# Side-chain changes in a minibinder against a Lactococcus LytTR-type domain

A leucine on a strand of the target, a Lactococcus HTH LytTR-type domain-containing protein, lay at the centre of the binding site, with charged strand residues on either side and a partly hydrophobic helix nearby. The starting design was a 63-residue helical minibinder.

Target sequence: MKIIKKIDETLTEVQVLIYAPNELAFSSLAEKIDERISFATVEGIIFLQRRELLYIKAQNNYLELGTEKKVYKMRSPLYQLEKRLGNKFIRVSRSFLINFDRLEKLDTDIFLGIKAQVGNIKVPVSKTYLKNINAKISEIERGEI

Starting design: HEEEEEREAIAELRKLERALANGEDKEEILRLLRDLQRRYRGNKKVRRRLIRLFIQLIDNIDD

Predicted structure:
């Protein structure tokens, strides 16, 4: 791995430029470098790795940030959070995004409809959004060629 | 041995894909799919194919 040092005192934060031979190499390094994301929750500022965040639920003027241990709430438009999280979070209903890297299976229940198992949590999925899951699978399969 | 596991799972997956294409009992196909999801939960490639098959099954139920 080649590291090029450049100090620019006009910057307000560290910038990382990654030149990689393929998507897998880029994604692996980017995930290690960007280990934590800050969220301004109603309980204060928290830090989560992308892997820790399982789902996002839009509810009124708030977003629920679901993890295995705790649910956090923050006041933000859904689209702003989608932009920060990138394309690993996919929309599975009008109100839910899930972390595709934590998606384990889909299942269905006559009374409860379609559920996605995301880590240790089941998240409701609308049938019309199943195409988003298929599209992500196809995207990953193309990158594995 | 992970590649051998994938090969075995793909063979079972192809049986279910054929059963779905032939219009076999969809509740039985779902039961078998759930069994495969449990048996191969640790294999990322098999997991993705099982998810895709699930979506195909749901699309067939509403057709």

That leucine was Leu106; throughout, residues numbered 100 or higher belong to the target and all others to the binder. The binder's second helix met the strand through Arg34 and Gln37, while its third laid Ile51, Phe54, Ile55 and Ile58 across the strand and neighbouring helix. Nothing was measured: the structures were computed, and every effect on binding was judged from the modelled interface. Each variant was built on, and compared with, the baseline, meaning the best design up to that point.

## Arg38Asp + Ile51Phe + Arg52Leu

This variant scored above the starting design and became the baseline. In the second helix, Arg38 had lacked a steady partner, whereas Asp38 formed a salt bridge with Lys105. Phe51 kept the isoleucine's contacts with Leu103, Lys105, Leu106 and Ile137 and added Glu104. Leu52 gave up a hydrogen bond to Ser138 and a salt bridge to Glu141, resting against Asn134 and Ile137. Better charge matching and fuller packing may both have contributed.

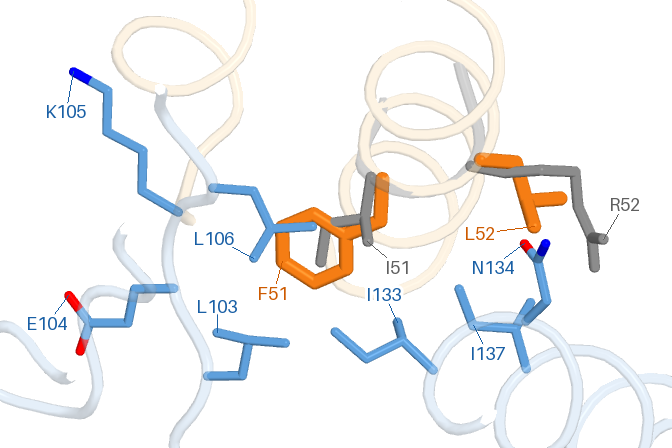
Ile51Phe and Arg52Leu near Leu103 to Leu106, Asn134 and Ile137, with old side chains in gray, new ones in orange and target residues in blue. Dashes in these pictures mark polar contacts in a single prediction; the text follows the consensus of the predictions, so the two can differ.

## Leu30Val + Arg48Tyr + Leu52Lys

The changes were predicted to be tolerated, without advantage, and were not kept. Val30 touched Thr108 as leucine had. In the third helix, Tyr48 retained the arginine's packing against Phe100, Ile137 and Ile140 but lost its salt bridge to Glu144, while Lys52 exchanged Asn134 contact for a salt bridge to Glu141. These trades may have cancelled.

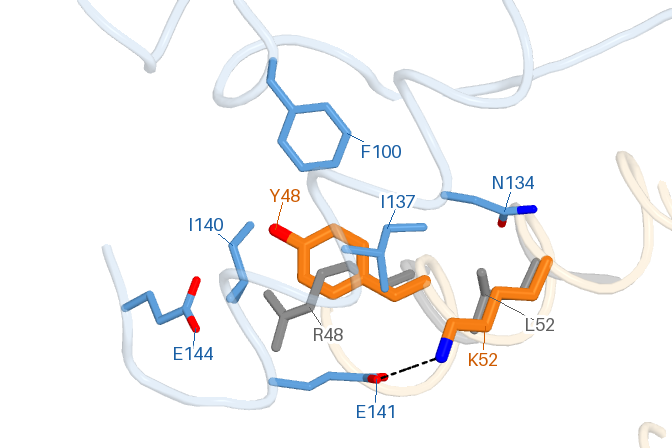
Arg48Tyr and Leu52Lys beside Phe100, Ile137, Ile140, Glu141 and Glu144.

## Leu52Ala + Phe54Arg + Ile55Thr

A large predicted loss followed, and the complex could not be modelled with confidence. In the baseline, Phe54 had covered Leu106, Asp107, Thr108 and Ile114, with Leu52 and Ile55 against the target helix. Making these residues smaller, charged or polar probably stripped away too much hydrophobic surface.

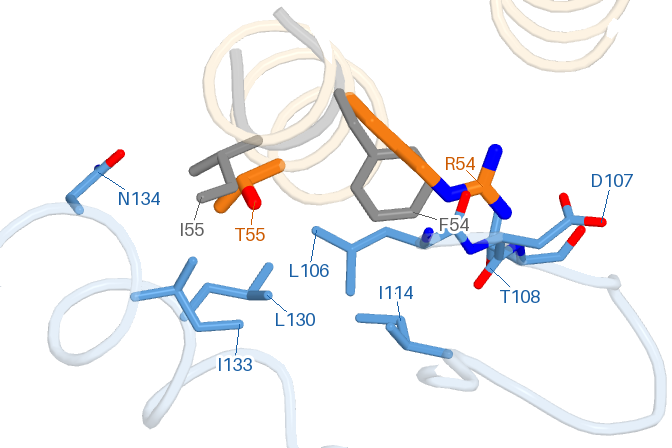
Phe54Arg and Ile55Thr, laid onto the earlier design's pose, near Leu106, Ile114, Leu130 and Ile133.

## Arg34Lys + Arg48Met + Phe51Ile + Phe54Asn

The variant scored far below the baseline. Lys34 preserved the Asp107 salt bridge but not the hydrogen bond to the Thr108 backbone. Met48 lost Phe100 and Glu144, and Ile51 lost Glu104. Asn54 hydrogen-bonded to Thr108 and the Leu106 backbone but no longer reached Ile114, suggesting that polar bonds were a poor exchange for the ring.

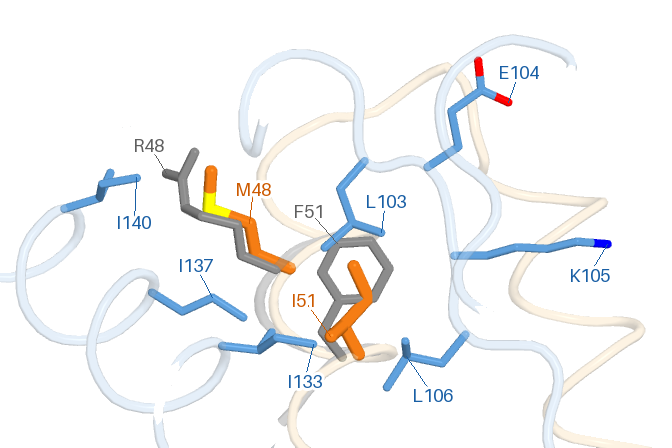
Phe51Ile and Arg48Met with Leu103 to Leu106, Ile137 and Ile140.

## Leu30Val + Arg34Leu + Leu52Arg + Phe54Asp

The predicted effect was strongly negative, with no reliable binding arrangement. Leucine could not reproduce the polar bonds of Arg34, and Asp54 would have placed a negative charge beside Leu106 and the acidic Asp107. These seemed likelier causes than Val30 or Arg52, both seen in earlier designs that fared better.

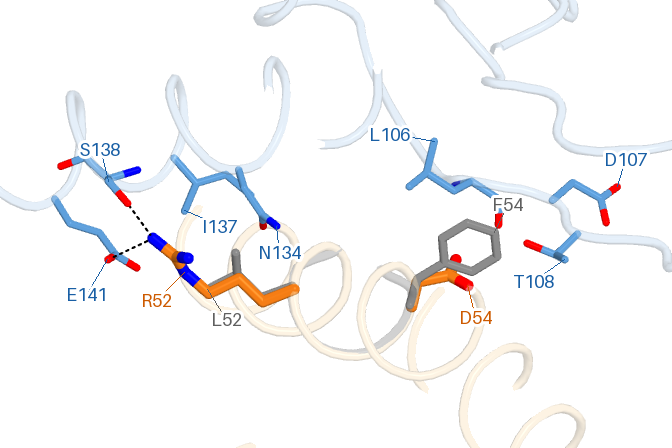
Leu52Arg and Phe54Asp near Leu106, Asp107, Ile137 and Glu141.

## Lys26Pro + Arg48Tyr + Leu57Phe + Asp62Ala

This variant was predicted to bind more tightly, and all its changes entered the baseline. Tyr48 again lay against Phe100, Ile137 and Ile140 without the Glu144 salt bridge. Ala62 stayed against Lys127, also giving up a salt bridge. Phe57 grazed Thr108, where leucine had made no steady contact, and position 26 remained off the interface. The unchanged Ile58 gained Ile114. Improved hydrophobic packing was a plausible explanation, though no single change could be credited.

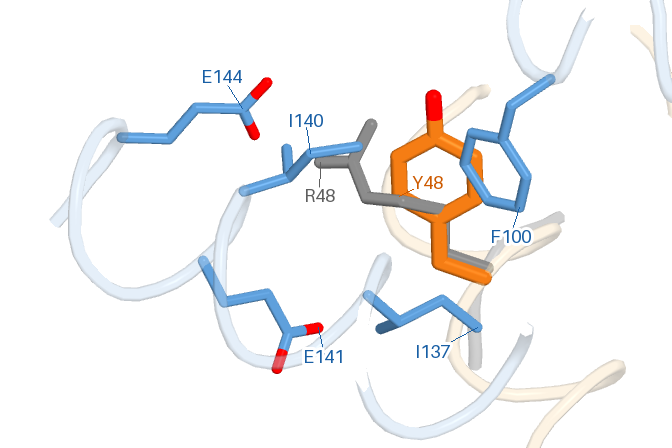
Arg48Tyr beside Phe100, Ile137, Ile140 and Glu144.

## Tyr48Phe + Phe51Gln + Phe54Ile

These changes were predicted to be severely damaging, leaving the binder's placement uncertain. Position 48 lost only a hydroxyl, but both rings facing the strand disappeared. Polar Gln51 and the smaller, branched Ile54 presumably could not cover the surface around Leu106.

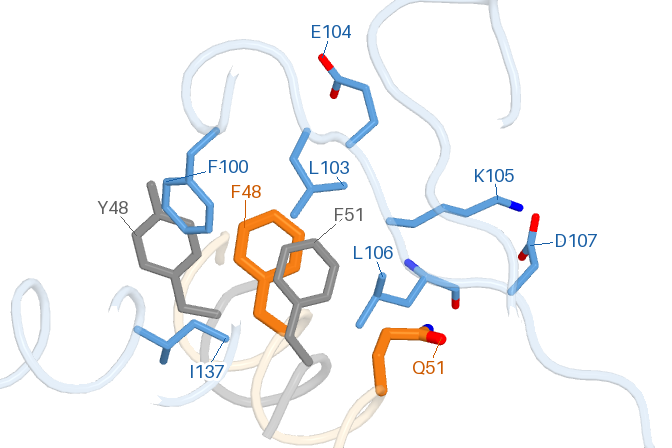
Tyr48Phe and Phe51Gln near Phe100, Leu103 to Asp107 and Ile137.

## Phe51Met + Phe54Tyr + Ile55Pro + Ile58Leu

Binding was predicted to be much weaker. Met51 retained the ring's partners, while Tyr54 hydrogen-bonded to the Leu106 and Asp107 backbone but lost Ile114. Pro55 abandoned Leu130 and Ile133, only brushing Asn134, and may have distorted the third helix. Leu58 lost Thr108 and Leu130, and the salt bridge between the loop residue Arg41 and Glu104 disappeared.

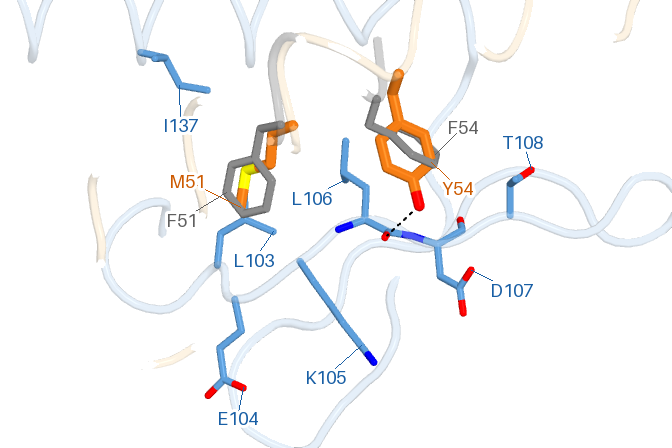
Phe51Met and Phe54Tyr along Leu103 to Thr108, with Ile137.

## Arg47Met + Phe51Leu + Phe54Tyr + Ile55Val

Despite mostly conservative chemistry, the variant scored far below the baseline. Met47 still touched Glu104, which Leu51 no longer reached, and Val55 kept Leu130 and Ile133 while adding Asn134. Tyr54 hydrogen-bonded to the Thr108 backbone and again lost Ile114, hinting that the added hydroxyl shifted the ring from its hydrophobic seat.

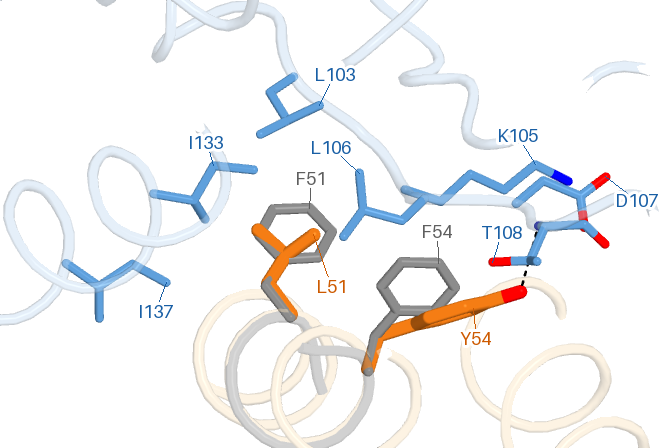
Phe51Leu and Phe54Tyr near Leu103, Leu106, Thr108 and Ile137.

## Asp38Trp + Arg47Lys + Tyr48Thr + Leu52Tyr

The result was a predicted loss. Lys47 gained a salt bridge to Glu104, but Arg41 lost its own, and Trp38 found no steady partner in place of Lys105. Thr48 reached only Ile137, Tyr52 made just glancing contact with Asn134 and Ile137, and Phe51 slipped off Ile137. Thinner coverage of the target helix probably contributed.

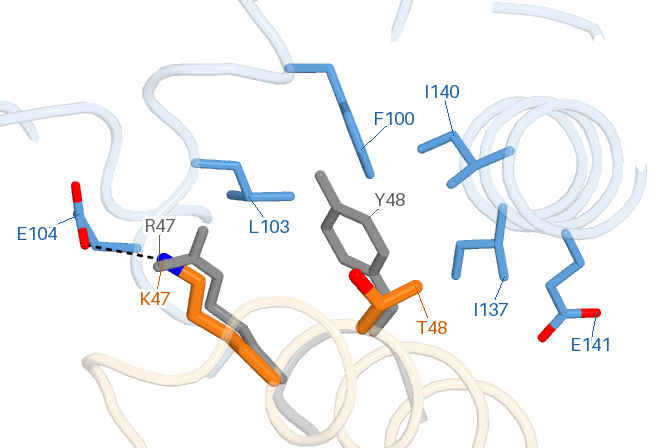
Tyr48Thr and Arg47Lys near Phe100, Glu104, Ile137 and Ile140.

## Asp38Glu + Tyr48Ile + Leu52Gln + Phe54Leu

The predicted effect was negative. Glu38 maintained the Lys105 salt bridge, but Ile48 lost Phe100 and Ile140, Gln52 lost Asn134, and Leu54 lost Thr108 and Ile114. New contacts from Ile55 to Leu106 and Phe57 to Thr108 apparently did not make up for the shorter reach of the aliphatic replacements.

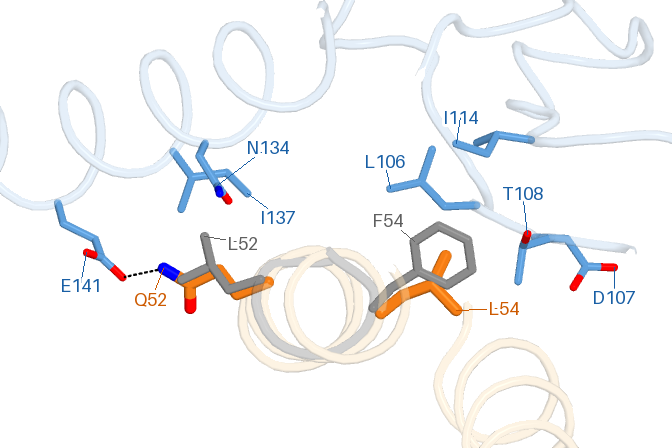
Phe54Leu and Leu52Gln with Leu106, Thr108, Ile114, Asn134 and Ile137.

## Glu12Met + Glu17Asp + Lys45Arg

This variant scored about level with the baseline and was not retained. Positions 12 and 17 lay in the first helix and position 45 in the third. None contacted the target steadily before or after, consistent with the neutral prediction.

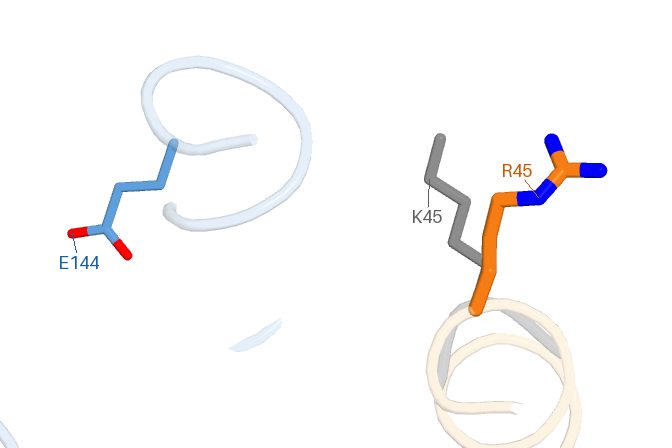
Lys45Arg shown with the target's Glu144.

## Arg34Tyr + Arg41Asp + Ile55Lys

The variant was predicted to bind more weakly. Tyr34 kept contact with Asp107 and the hydrogen bond to the Thr108 backbone, but not the salt bridge. Asp41 lost the pairing with Glu104, so both acidic strand residues were deprived of a likely useful partner. Lys55 kept Leu130 but traded Ile133 for the polar Lys131 and Asn134.

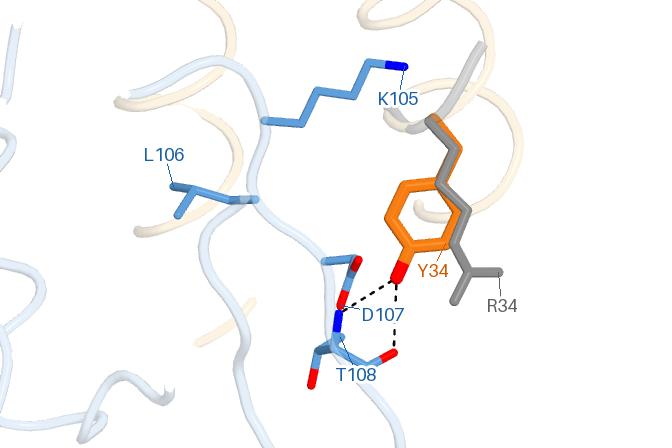
Arg34Tyr beside Lys105, Leu106, Asp107 and Thr108.

## Gln37Val + Ile58Thr + Ala62Trp

A large loss was predicted. Val37 still touched Lys105 but could not hydrogen-bond to the Leu106 backbone, and the salt bridges of Asp38 and Arg41 vanished too. Thr58 kept Leu130 while losing Thr108, Ile114 and Lys127. Trp62 added Thr108 contact and a backbone hydrogen bond with Lys127, seemingly too little to offset the looser hold on the strand.

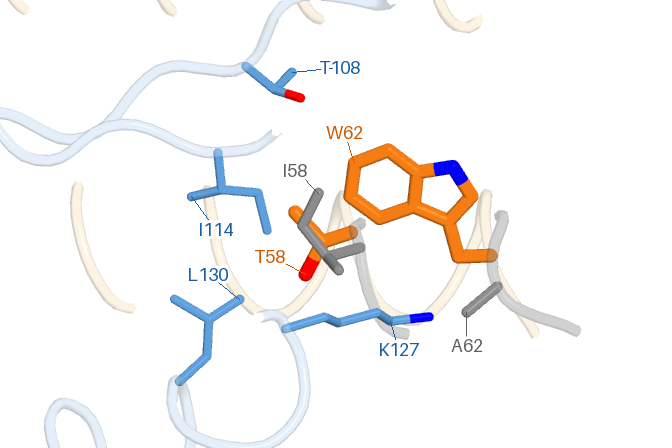
Ile58Thr and Ala62Trp among Thr108, Ile114, Lys127 and Leu130.

## Arg47His + Tyr48Trp + Ile55Ser + Phe57Tyr

Together these changes were predicted to be damaging. Trp48 and Tyr57 kept their predecessors' contacts, and His47 hydrogen-bonded to the Glu104 backbone, although Arg41 lost its salt bridge. Ser55 replaced packing against Leu130 and Ile133 with a hydrogen bond to Asn134, plausibly leaving that hydrophobic patch underfilled.

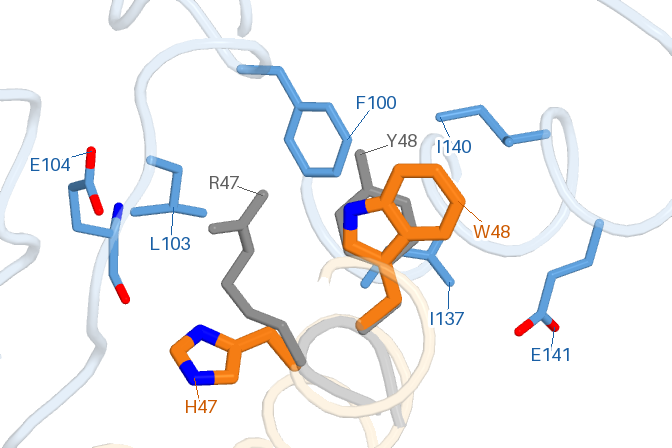
Tyr48Trp and Arg47His near Phe100, Glu104, Ile137 and Ile140.

## Leu30Gln + Arg34Ala + Ile58Gln

The variant scored below the baseline. Gln30 hydrogen-bonded to the Thr108 backbone, and Gln58 to Thr108 and, through a backbone bond, Lys127, while still touching Ile114 and Leu130. Ala34, however, only skimmed Lys105 and Asp107, and Phe54 lost Thr108. The new bonds apparently could not replace the arginine's anchoring and the lost packing.

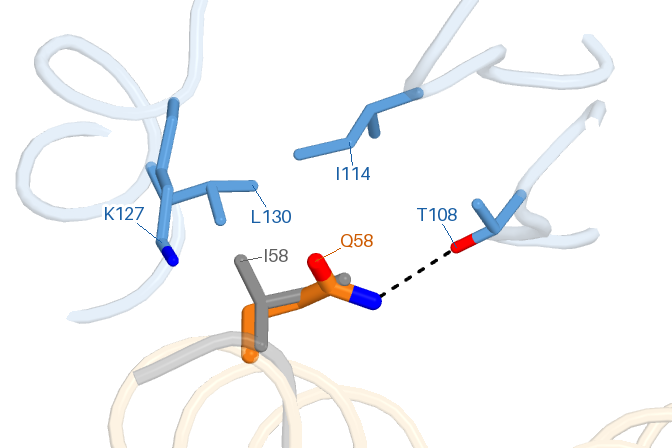
Ile58Gln with Thr108, Ile114, Lys127 and Leu130.

## Lys45His + Arg47Gln + Leu52Val + Phe54Gln

The predicted effect was strongly negative. His45 stayed clear of the target, Gln47 scarcely reached Glu104, Val52 lost Asn134, and Arg41 lost its salt bridge. Like asparagine before it, Gln54 hydrogen-bonded to Thr108 and the Leu106 backbone but lost Ile114, again suggesting a need for nonpolar bulk there.

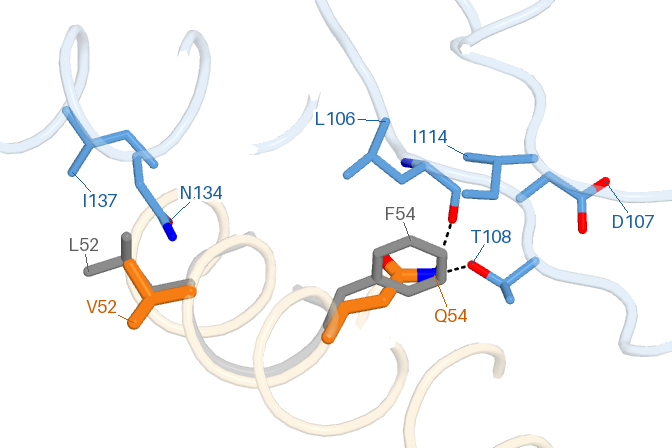
Phe54Gln and Leu52Val near Leu106, Thr108, Ile114 and Ile137.

## What the target wants from a binder

The best design combined Arg38Asp + Ile51Phe + Arg52Leu with Lys26Pro + Arg48Tyr + Leu57Phe + Asp62Ala. It scored far above the starting design, with a confidently predicted interface.

Final design: HEEEEEREAIAELRKLERALANGEDPEEILRLLRDLQDRYRGNKKVRYRLFLLFIQFIDNIAD

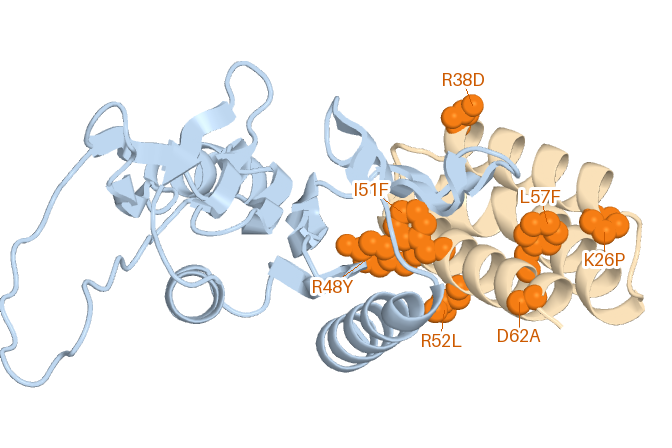
The final complex, with the target in pale blue, the binder in pale orange and side chains differing from the start as orange spheres.

Because changes always came in groups, the preferences at single positions remained inferences. The predictions favored a hydrophobic third helix, with Phe51 and Phe54 over Leu106 and its neighbours. Every variant that replaced Phe54 scored lower, even with tyrosine or leucine. Ile55 suited Leu130 and Ile133, Ile58 spanned Thr108, Ile114 and Leu130, and a long or aromatic residue at 48 covered Phe100, Ile137 and Ile140. Position 52 appeared to accept leucine or lysine.

Along the strand, the predictions favored complementary polar groups: Arg34 for Asp107, an acid at 38 for Lys105, Arg41 for Glu104, and Gln37 for the Leu106 backbone. Salt bridges from positions 48, 52 and 62 appeared dispensable. The changes to avoid were those that shrank the central hydrophobic side chains, traded their packing for hydrogen bonds, put proline in the middle of the third helix, or removed the strand's polar partners.